# Nanobody mutations against an Enterobacterales WYL domain-containing protein

Target sequence: MNVRLNGLISGLVSYRYALDGRPLRRYPMEQQAQIITDWYILNTHGYIAWCTLKERGNITLDGDTTESVIRSQYQKTLQNFPWR

Starting nanobody, numbered sequentially along the chain: QWQLVESGGGLVQAGGSLRLSCTASGFTVSNAILGWYRQTAGNEREWVALILSEDIIVYADSVKGRFTISRDNAKNTVYLQMNSLKPEDTAVYYCTATLLDEEDGTLYRYWGQGTPVTVSS

A model of the two together, with the target as the first chain:
Amino acid sequence: MNVRLNGLISGLVSYRYALDGRPLRRYPMEQQAQIITDWYILNTHGYIAWCTLKERGNITLDGDTTESVIRSQYQKTLQNFPWR
Amino acid sequence: QWQLVESGGGLVQAGGSLRLSCTASGFTVSNAILGWYRQTAGNEREWVALILSEDIIVYADSVKGRFTISRDNAKNTVYLQMNSLKPEDTAVYYCTATLLDEEDGTLYRYWGQGTPVTVSS
Repeated sequence: MNVRLNGLISGLVSYRYALDGRPLRRYPMEQQAQIITDWYILNTHGYIAWCTLKERGNITLDGDTTESVIRSQYQKTLQNFPWR
Repeated sequence: QWQLVESGGGLVQAGGSLRLSCTASGFTVSNAILGWYRQTAGNEREWVALILSEDIIVYADSVKGRFTISRDNAKNTVYLQMNSLKPEDTAVYYCTATLLDEEDGTLYRYWGQGTPVTVSS
């Protein structure tokens, strides 16, 4: 039983990604939404919240999780996000 | 307890318009990441539009300039206005709401049952 029913937790698996310098449009569509959402959590709720979700499997970024590194990686991937 | 209900789907000719609605109960949409996804048979769901916040709205490249997502907090409803529809837009459309419970650090994602849209040539 890998799915909780506290509001249907669905984000535990499937959308793993690495931020390797590609622009967002070169990621699979399901990863694109995950990347955007994970960035939004980092930007809005902060690094501690981001790390908590990473530990729990809701954020699926592979690689270095150092704050300055991931902020730089998201910025390169999303470029001038938020886009109008 | 909680629910997302989509409506507004149907059959429409290419070039036409539809407005999808998704009404939430059991939680408020004002604090959620809101989105529309779509799915064709045999394929994964693909994102169409997201509202991350009141000021941050994003669209998939395939729908930019044709689709508009919006939110009405008073009605607890999210909309997808779909203009200049193409046969390629034929899919089941799902609304979703993603909530972060900051107390326990859990992301909750709620899905509607879907509303089918068929665009005929």

Every structure and binding outcome here comes from computation, and none has been measured.

## CDR1 and CDR3 beside the target's helices

Does I33T increase predicted binding, decrease it or leave it unchanged?

It decreases it sharply, so the starting nanobody remains the reference, the best design so far. Binder Ile33 in CDR1 rests against target Tyr40, while the threonine design has no reliable pose. Losing hydrophobic contact is a possible cause, but the structures cannot establish it.

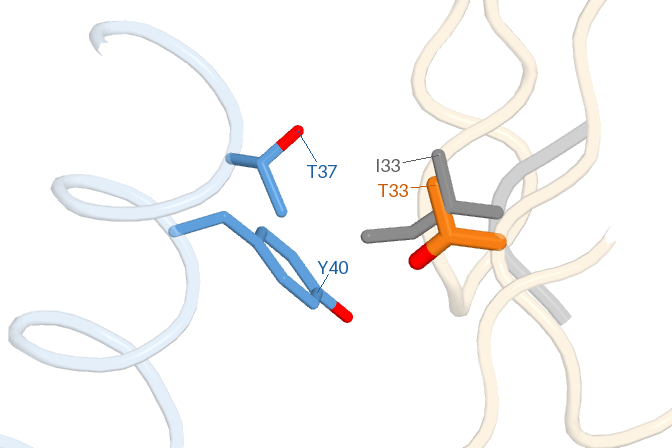
I33T with target Thr37 and Tyr40, showing the old side chain in gray, the new one in orange and target residues in blue. Dashes in these pictures mark polar contacts in a single prediction; the text counts only contacts that most of the models share.

Would L107I be preferred over the reference for engaging the target?

No, the reference is predicted to bind far better. Binder Leu107 in CDR3 lies against target Leu53 and Asn58, and with isoleucine the nanobody cannot be placed with confidence. These side chains are equal in size and similarly hydrophobic, which suggests that branching next to the backbone suits this position poorly.

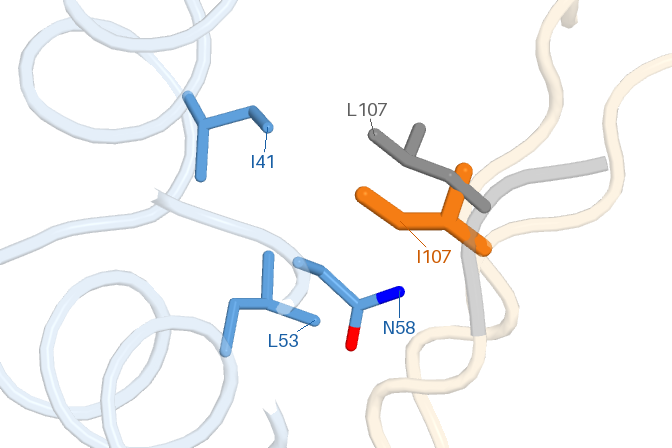
L107I with target Ile41, Leu53 and Asn58.

## Around target Tyr40, His45 and Arg4

Which is predicted to bind more strongly, L52F or the reference?

The variant appears stronger and becomes the reference. In CDR2, binder Leu52 touches target Ile36, Tyr40 and Phe81. Phe52 trades Phe81 for Thr37 and keeps a backbone hydrogen bond to Tyr40, and its broad ring may cover this helix better.

The nanobody also shifts, forming a salt bridge from its Asp61 to target Arg25 while its Trp47, Ser53 and Leu107 give up some packing. The gain may therefore extend beyond the ring itself.

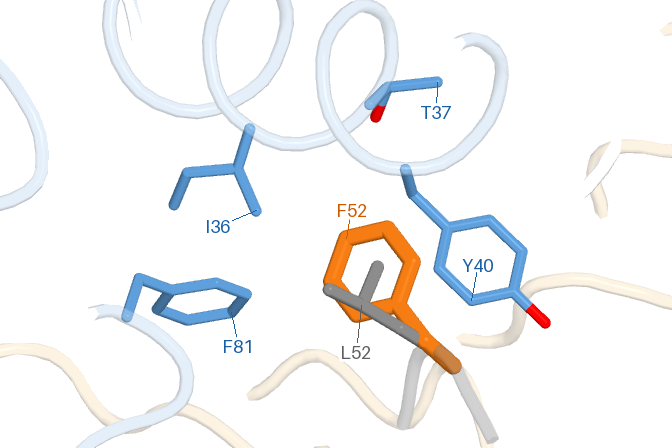
L52F with target Ile36, Thr37, Tyr40 and Phe81.

Would ordering L100Y give me a better binder than I have now?

Yes, a better binder is predicted, and L100Y joins L52F in the reference. Binder Leu100 in CDR3 meets target His45 and Leu53. Tyr100 keeps both and reaches Ala49 as the pose adjusts, so the longer aromatic side chain probably fills this patch more fully.

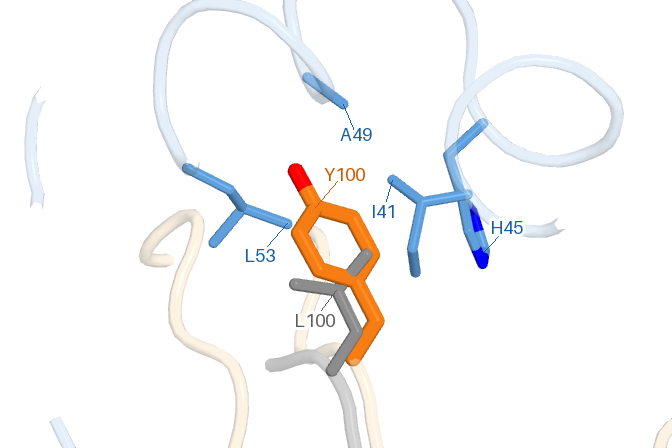
L100Y with target Ile41, His45, Ala49 and Leu53.

Does I33S/Y108E weaken the interaction?

No, the modelled interaction is essentially unaffected, and neither mutation is kept. Binder Ser33 only grazes target Tyr40, where isoleucine packs against it. In CDR3, Glu108 replaces tyrosine's packing against target Arg4 with a salt bridge. The pose moves, rearranging framework contacts and breaking the hydrogen bond from binder Thr106 to target Arg56.

The charge pair may offset the lost packing, although neither mutation is tested alone. A small polar residue at binder position 33 is evidently tolerable in this setting, despite the I33T result.

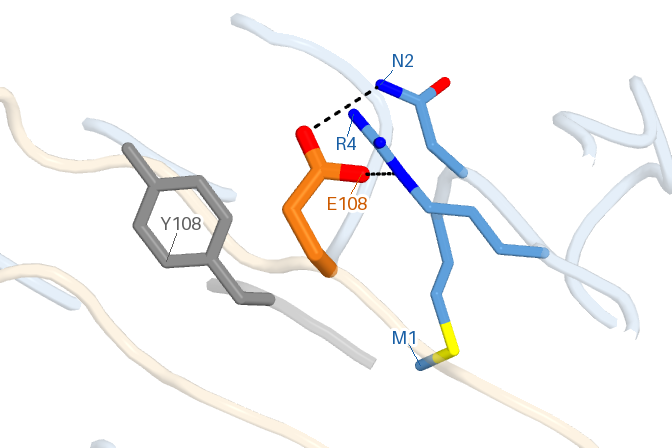
Y108E with target Met1, Asn2 and Arg4.

Is the effect of I33F/I56F on affinity positive, negative or null?

It is predicted to be positive, and both mutations enter the reference. Binder Phe33 keeps isoleucine's contact with target Tyr40 and adds Thr37 and Ile41. In CDR2, Phe56 retains target Trp39, Tyr40 and Phe81 and adds Ile36 and Pro82.

The shifted pose costs binder Phe52 its backbone hydrogen bond to Tyr40, while binder Val58 gains contact with Pro82. Wider coverage of this largely hydrophobic surface plausibly explains the improvement, but the credit belongs to the pair.

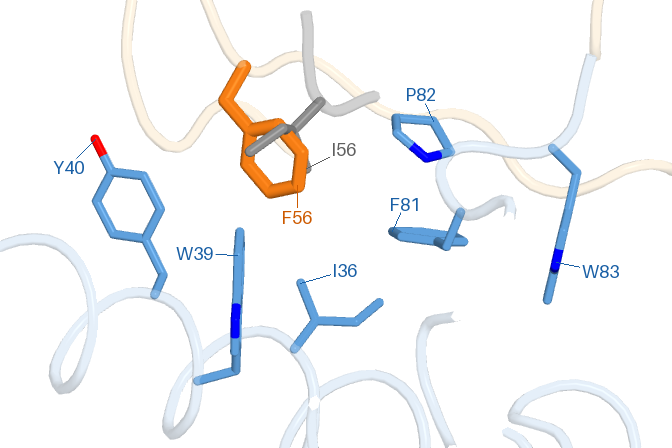
I56F with target Ile36, Trp39, Tyr40, Phe81, Pro82 and Trp83.

## The CDR2 and CDR3 contact patches

Is predicted binding increased, decreased or unchanged by Y100T/L107T?

It is greatly decreased, and the reference stays. Binder Tyr100 sits against target His45 and Leu53, while binder Leu107 touches Ile41, Leu53 and Asn58 and makes a backbone hydrogen bond to Asn58. With both threonines, no dependable pose emerges. These short, polar side chains probably cannot cover the surface around Leu53, though their separate effects are unknown.

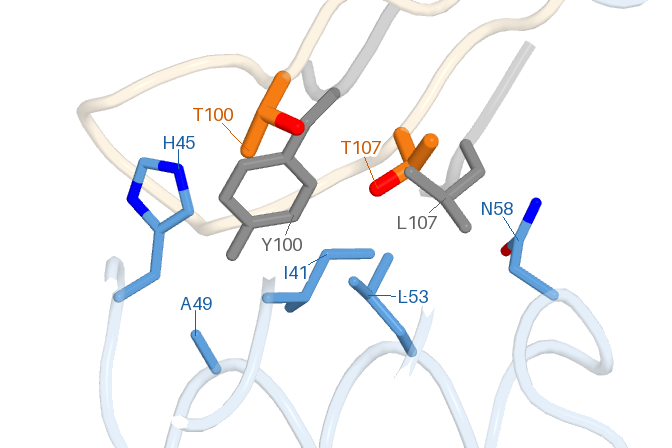
Y100T/L107T with target Ile41, His45, Ala49, Leu53 and Asn58.

Would S53T/G105M be preferred over the reference?

No, the reference is expected to bind better. Binder residue 53 only brushes target Tyr40, whether serine or threonine. Met105 in CDR3 preserves glycine's backbone hydrogen bond to target Arg56 and adds packing against Ala49 and Thr52.

Those local contacts do not explain the decline. Among the changes elsewhere, binder Lys64 approaches target Arg25, and repulsion between their positive charges could contribute.

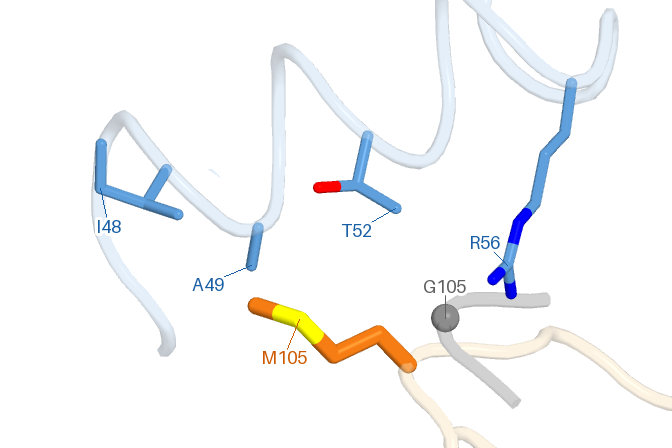
G105M with target Ile48, Ala49, Thr52 and Arg56.

How does F52L/F56W rank against the reference?

The reference is predicted to bind much more strongly. Returning binder Phe52 to leucine loses target Ile36 and Thr37, leaving Tyr40. Binder Trp56 holds Trp39 and Pro82 in the altered pose but loses Ile36, Tyr40 and Phe81. Reduced packing at both positions is the likely cause, and the larger ring here covers less of the target.

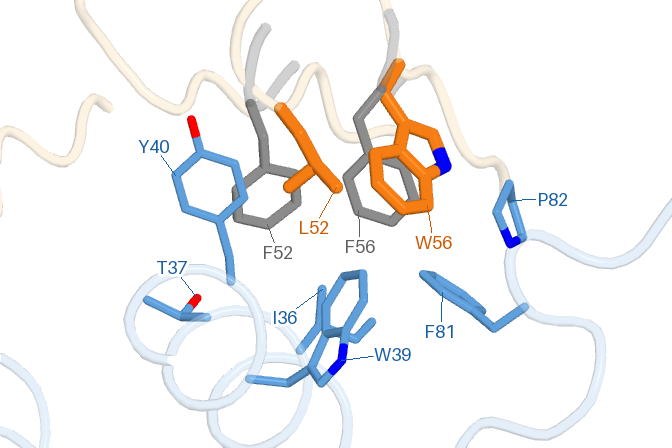
F52L/F56W with target Ile36, Thr37, Trp39, Tyr40, Phe81 and Pro82.

Would I get a better binder by ordering E102I?

No, the prediction is an equivalent binder, so Glu102 stays. This CDR3 glutamate lies against target His45 and hydrogen bonds to it, whereas isoleucine hardly reaches it. The bond seems to add little, perhaps because water can satisfy both partners about as well.

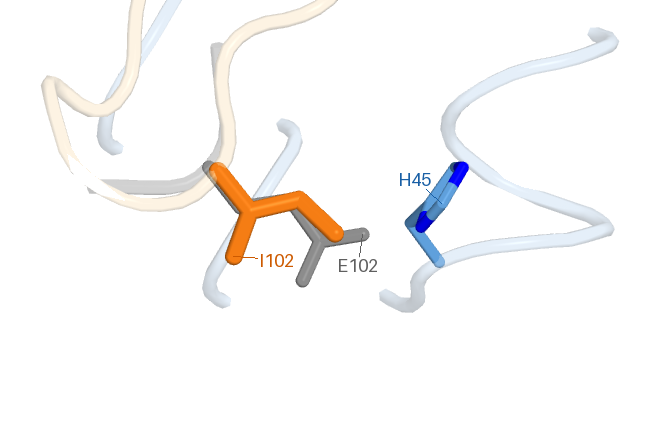
E102I with target His45.

Does G105N/L107Q weaken the interaction?

Yes, it weakens the computed interaction and is set aside. Binder Asn105 keeps the backbone bond to target Arg56 and gains Ala49 and Thr52. Binder Gln107 still touches Asn58 but loses its backbone bond there, along with leucine's packing against Ile41 and Leu53.

A polar amide probably suits those hydrophobic residues poorly. Other causes remain possible, since the pose shifts, binder Glu102 loses its hydrogen bond to His45, and binder Lys64 again nears Arg25.

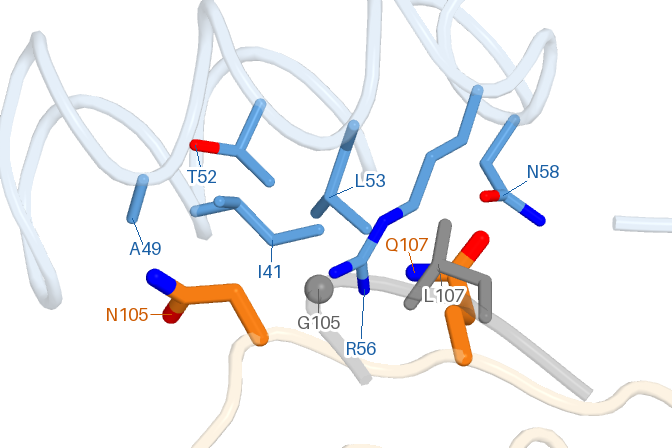
G105N/L107Q with target Ile41, Ala49, Thr52, Leu53, Arg56 and Asn58.

## Near the target's N-terminus and Arg56

Does S53L/Y110M have a positive, negative or null effect on affinity?

The predicted effect is strongly negative, and the reference stands. Binder Leu53 exchanges serine's faint contact with target Tyr40 for faint ones with Asn43 and Thr44. Met110 in CDR3 just reaches target Leu5, where tyrosine has no consistent partner.

As the nanobody moves, its Phe33 leaves target Ile41 for Ile36, its Glu46 leaves Met29, and its Trp47 switches a hydrogen bond from Gln32 to the Met29 backbone. The damage may thus be indirect, through loop shape or orientation.

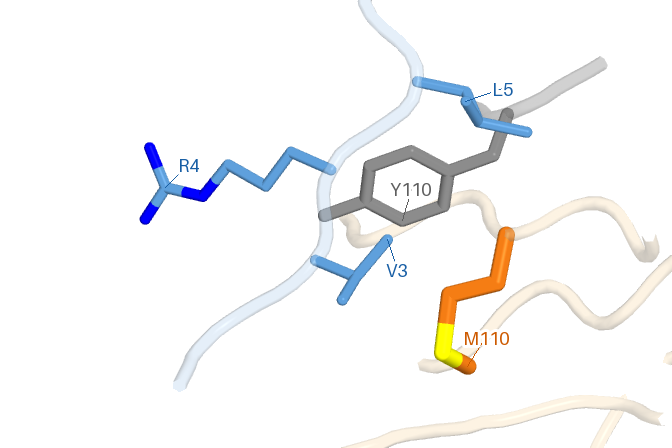
Y110M with target Val3, Arg4 and Leu5.

Does G105Q raise predicted binding, lower it or leave it unchanged?

It leaves it about the same, and glycine is retained. Binder Gln105 maintains the backbone hydrogen bond to target Arg56 and adds contact with Thr52. There appears to be room for a side chain but little reward. The earlier declines involving this position therefore seem not to reflect a strict need for glycine.

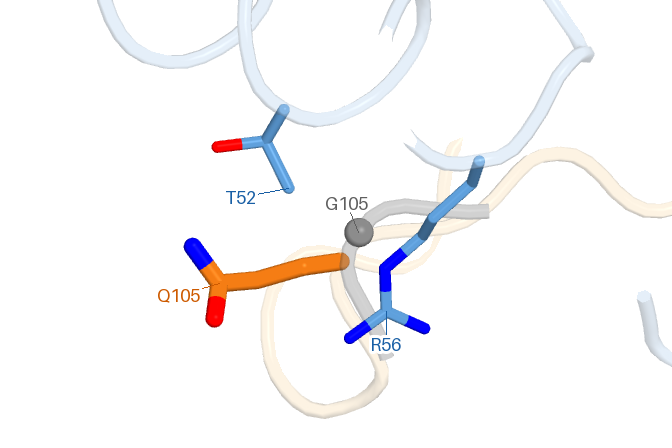
G105Q with target Thr52 and Arg56.

Is Y108W preferable to the reference for engaging the target?

No, neither is predicted to bind better, so Tyr108 stays. In the current reference, this binder tyrosine only skims target Ile9. Tryptophan settles against target Asn2 and Arg4, and binder Thr106 gains contact with Arg56. Extra packing against these polar residues apparently brings little benefit.

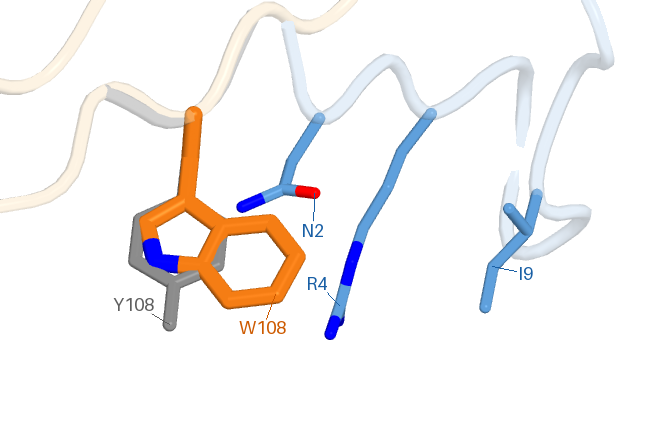
Y108W with target Asn2, Arg4 and Ile9.

## Around target Ile36, Phe81 and Leu53

Which should bind more strongly, V58W or the reference?

The reference, by a wide predicted margin. Binder Val58 in CDR2 fits against target Phe81 and Pro82, whereas Trp58 touches Ile36, Trp39 and Phe81. The pose changes, and binder Phe52 loses Ile36 while binder Phe33 loses Ile41. The bulky indole may take space its neighbours need, making its own contacts at their expense.

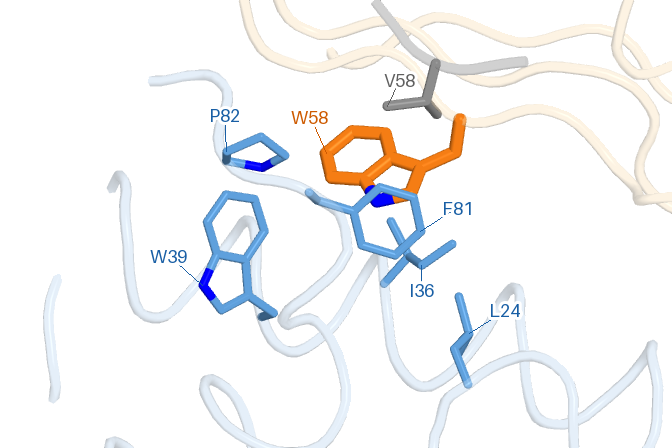
V58W with target Leu24, Ile36, Trp39, Phe81 and Pro82.

Would ordering F52I/L107S give me a better binder?

No, a far worse binder is predicted, and neither mutation is kept. In the reference, binder Phe52 covers target Ile36, Thr37 and Tyr40, and binder Leu107 spans Ile41, Leu53 and Asn58. The variant yields no trustworthy pose. Smaller side chains may undermine both patches, though either mutation could account for the loss.

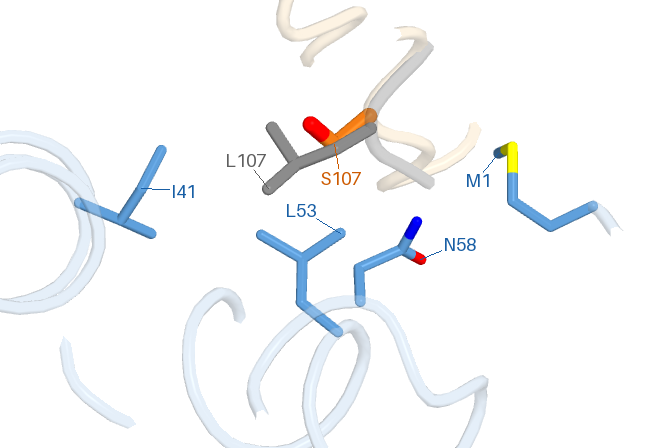
L107S with target Met1, Ile41, Leu53 and Asn58.

## The whole interface

Which design is best overall?

It is I33F/L52F/I56F/L100Y, which has a confidently modelled interface and is predicted to bind far better than the starting nanobody.

Its sequence is: QWQLVESGGGLVQAGGSLRLSCTASGFTVSNAFLGWYRQTAGNEREWVALIFSEDFIVYADSVKGRFTISRDNAKNTVYLQMNSLKPEDTAVYYCTATLYDEEDGTLYRYWGQGTPVTVSS

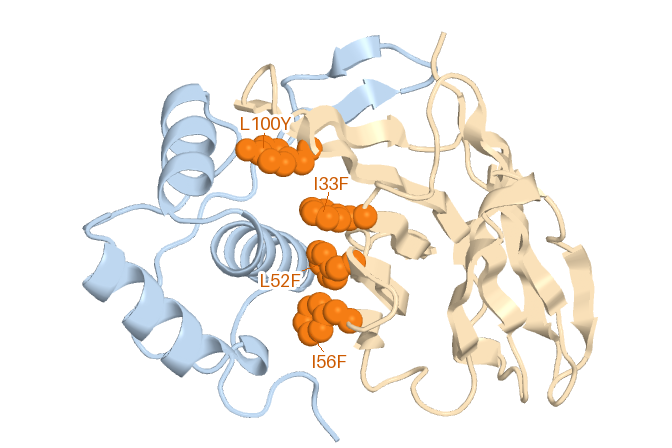
The final complex, with the target in pale blue, the binder in pale orange and side chains that differ from the start as orange spheres.

What does this target want from a binder?

The predictions favor aromatic coverage of the target helix from Ile36 to Ile41 and of nearby Phe81 and Pro82. Binder Phe52 has support on its own, and Phe33 and Phe56 as a pair, with compact Val58 alongside. Around target His45 and Leu53, they favor tyrosine at binder position 100 and leucine at 107. Every design replacing Leu107 fares worse, although only isoleucine is tested alone.

In the final model, the framework adds Trp47 against target Met29, Ala33 and Phe81, and Asp61 in a salt bridge with target Arg25, but no mutation tests either. Binder positions 102, 105 and 108 each accept a substitution with little predicted effect.

The predictions argue against isoleucine or polar residues at binder position 107 and tryptophan at 58. They also suggest caution with threonine at 33, tryptophan at 56 and changes at 53 or 110, although all but the first are seen only in pairs. Overall, they favor added hydrophobic contact that lets neighbouring side chains keep their hold on the target's helices.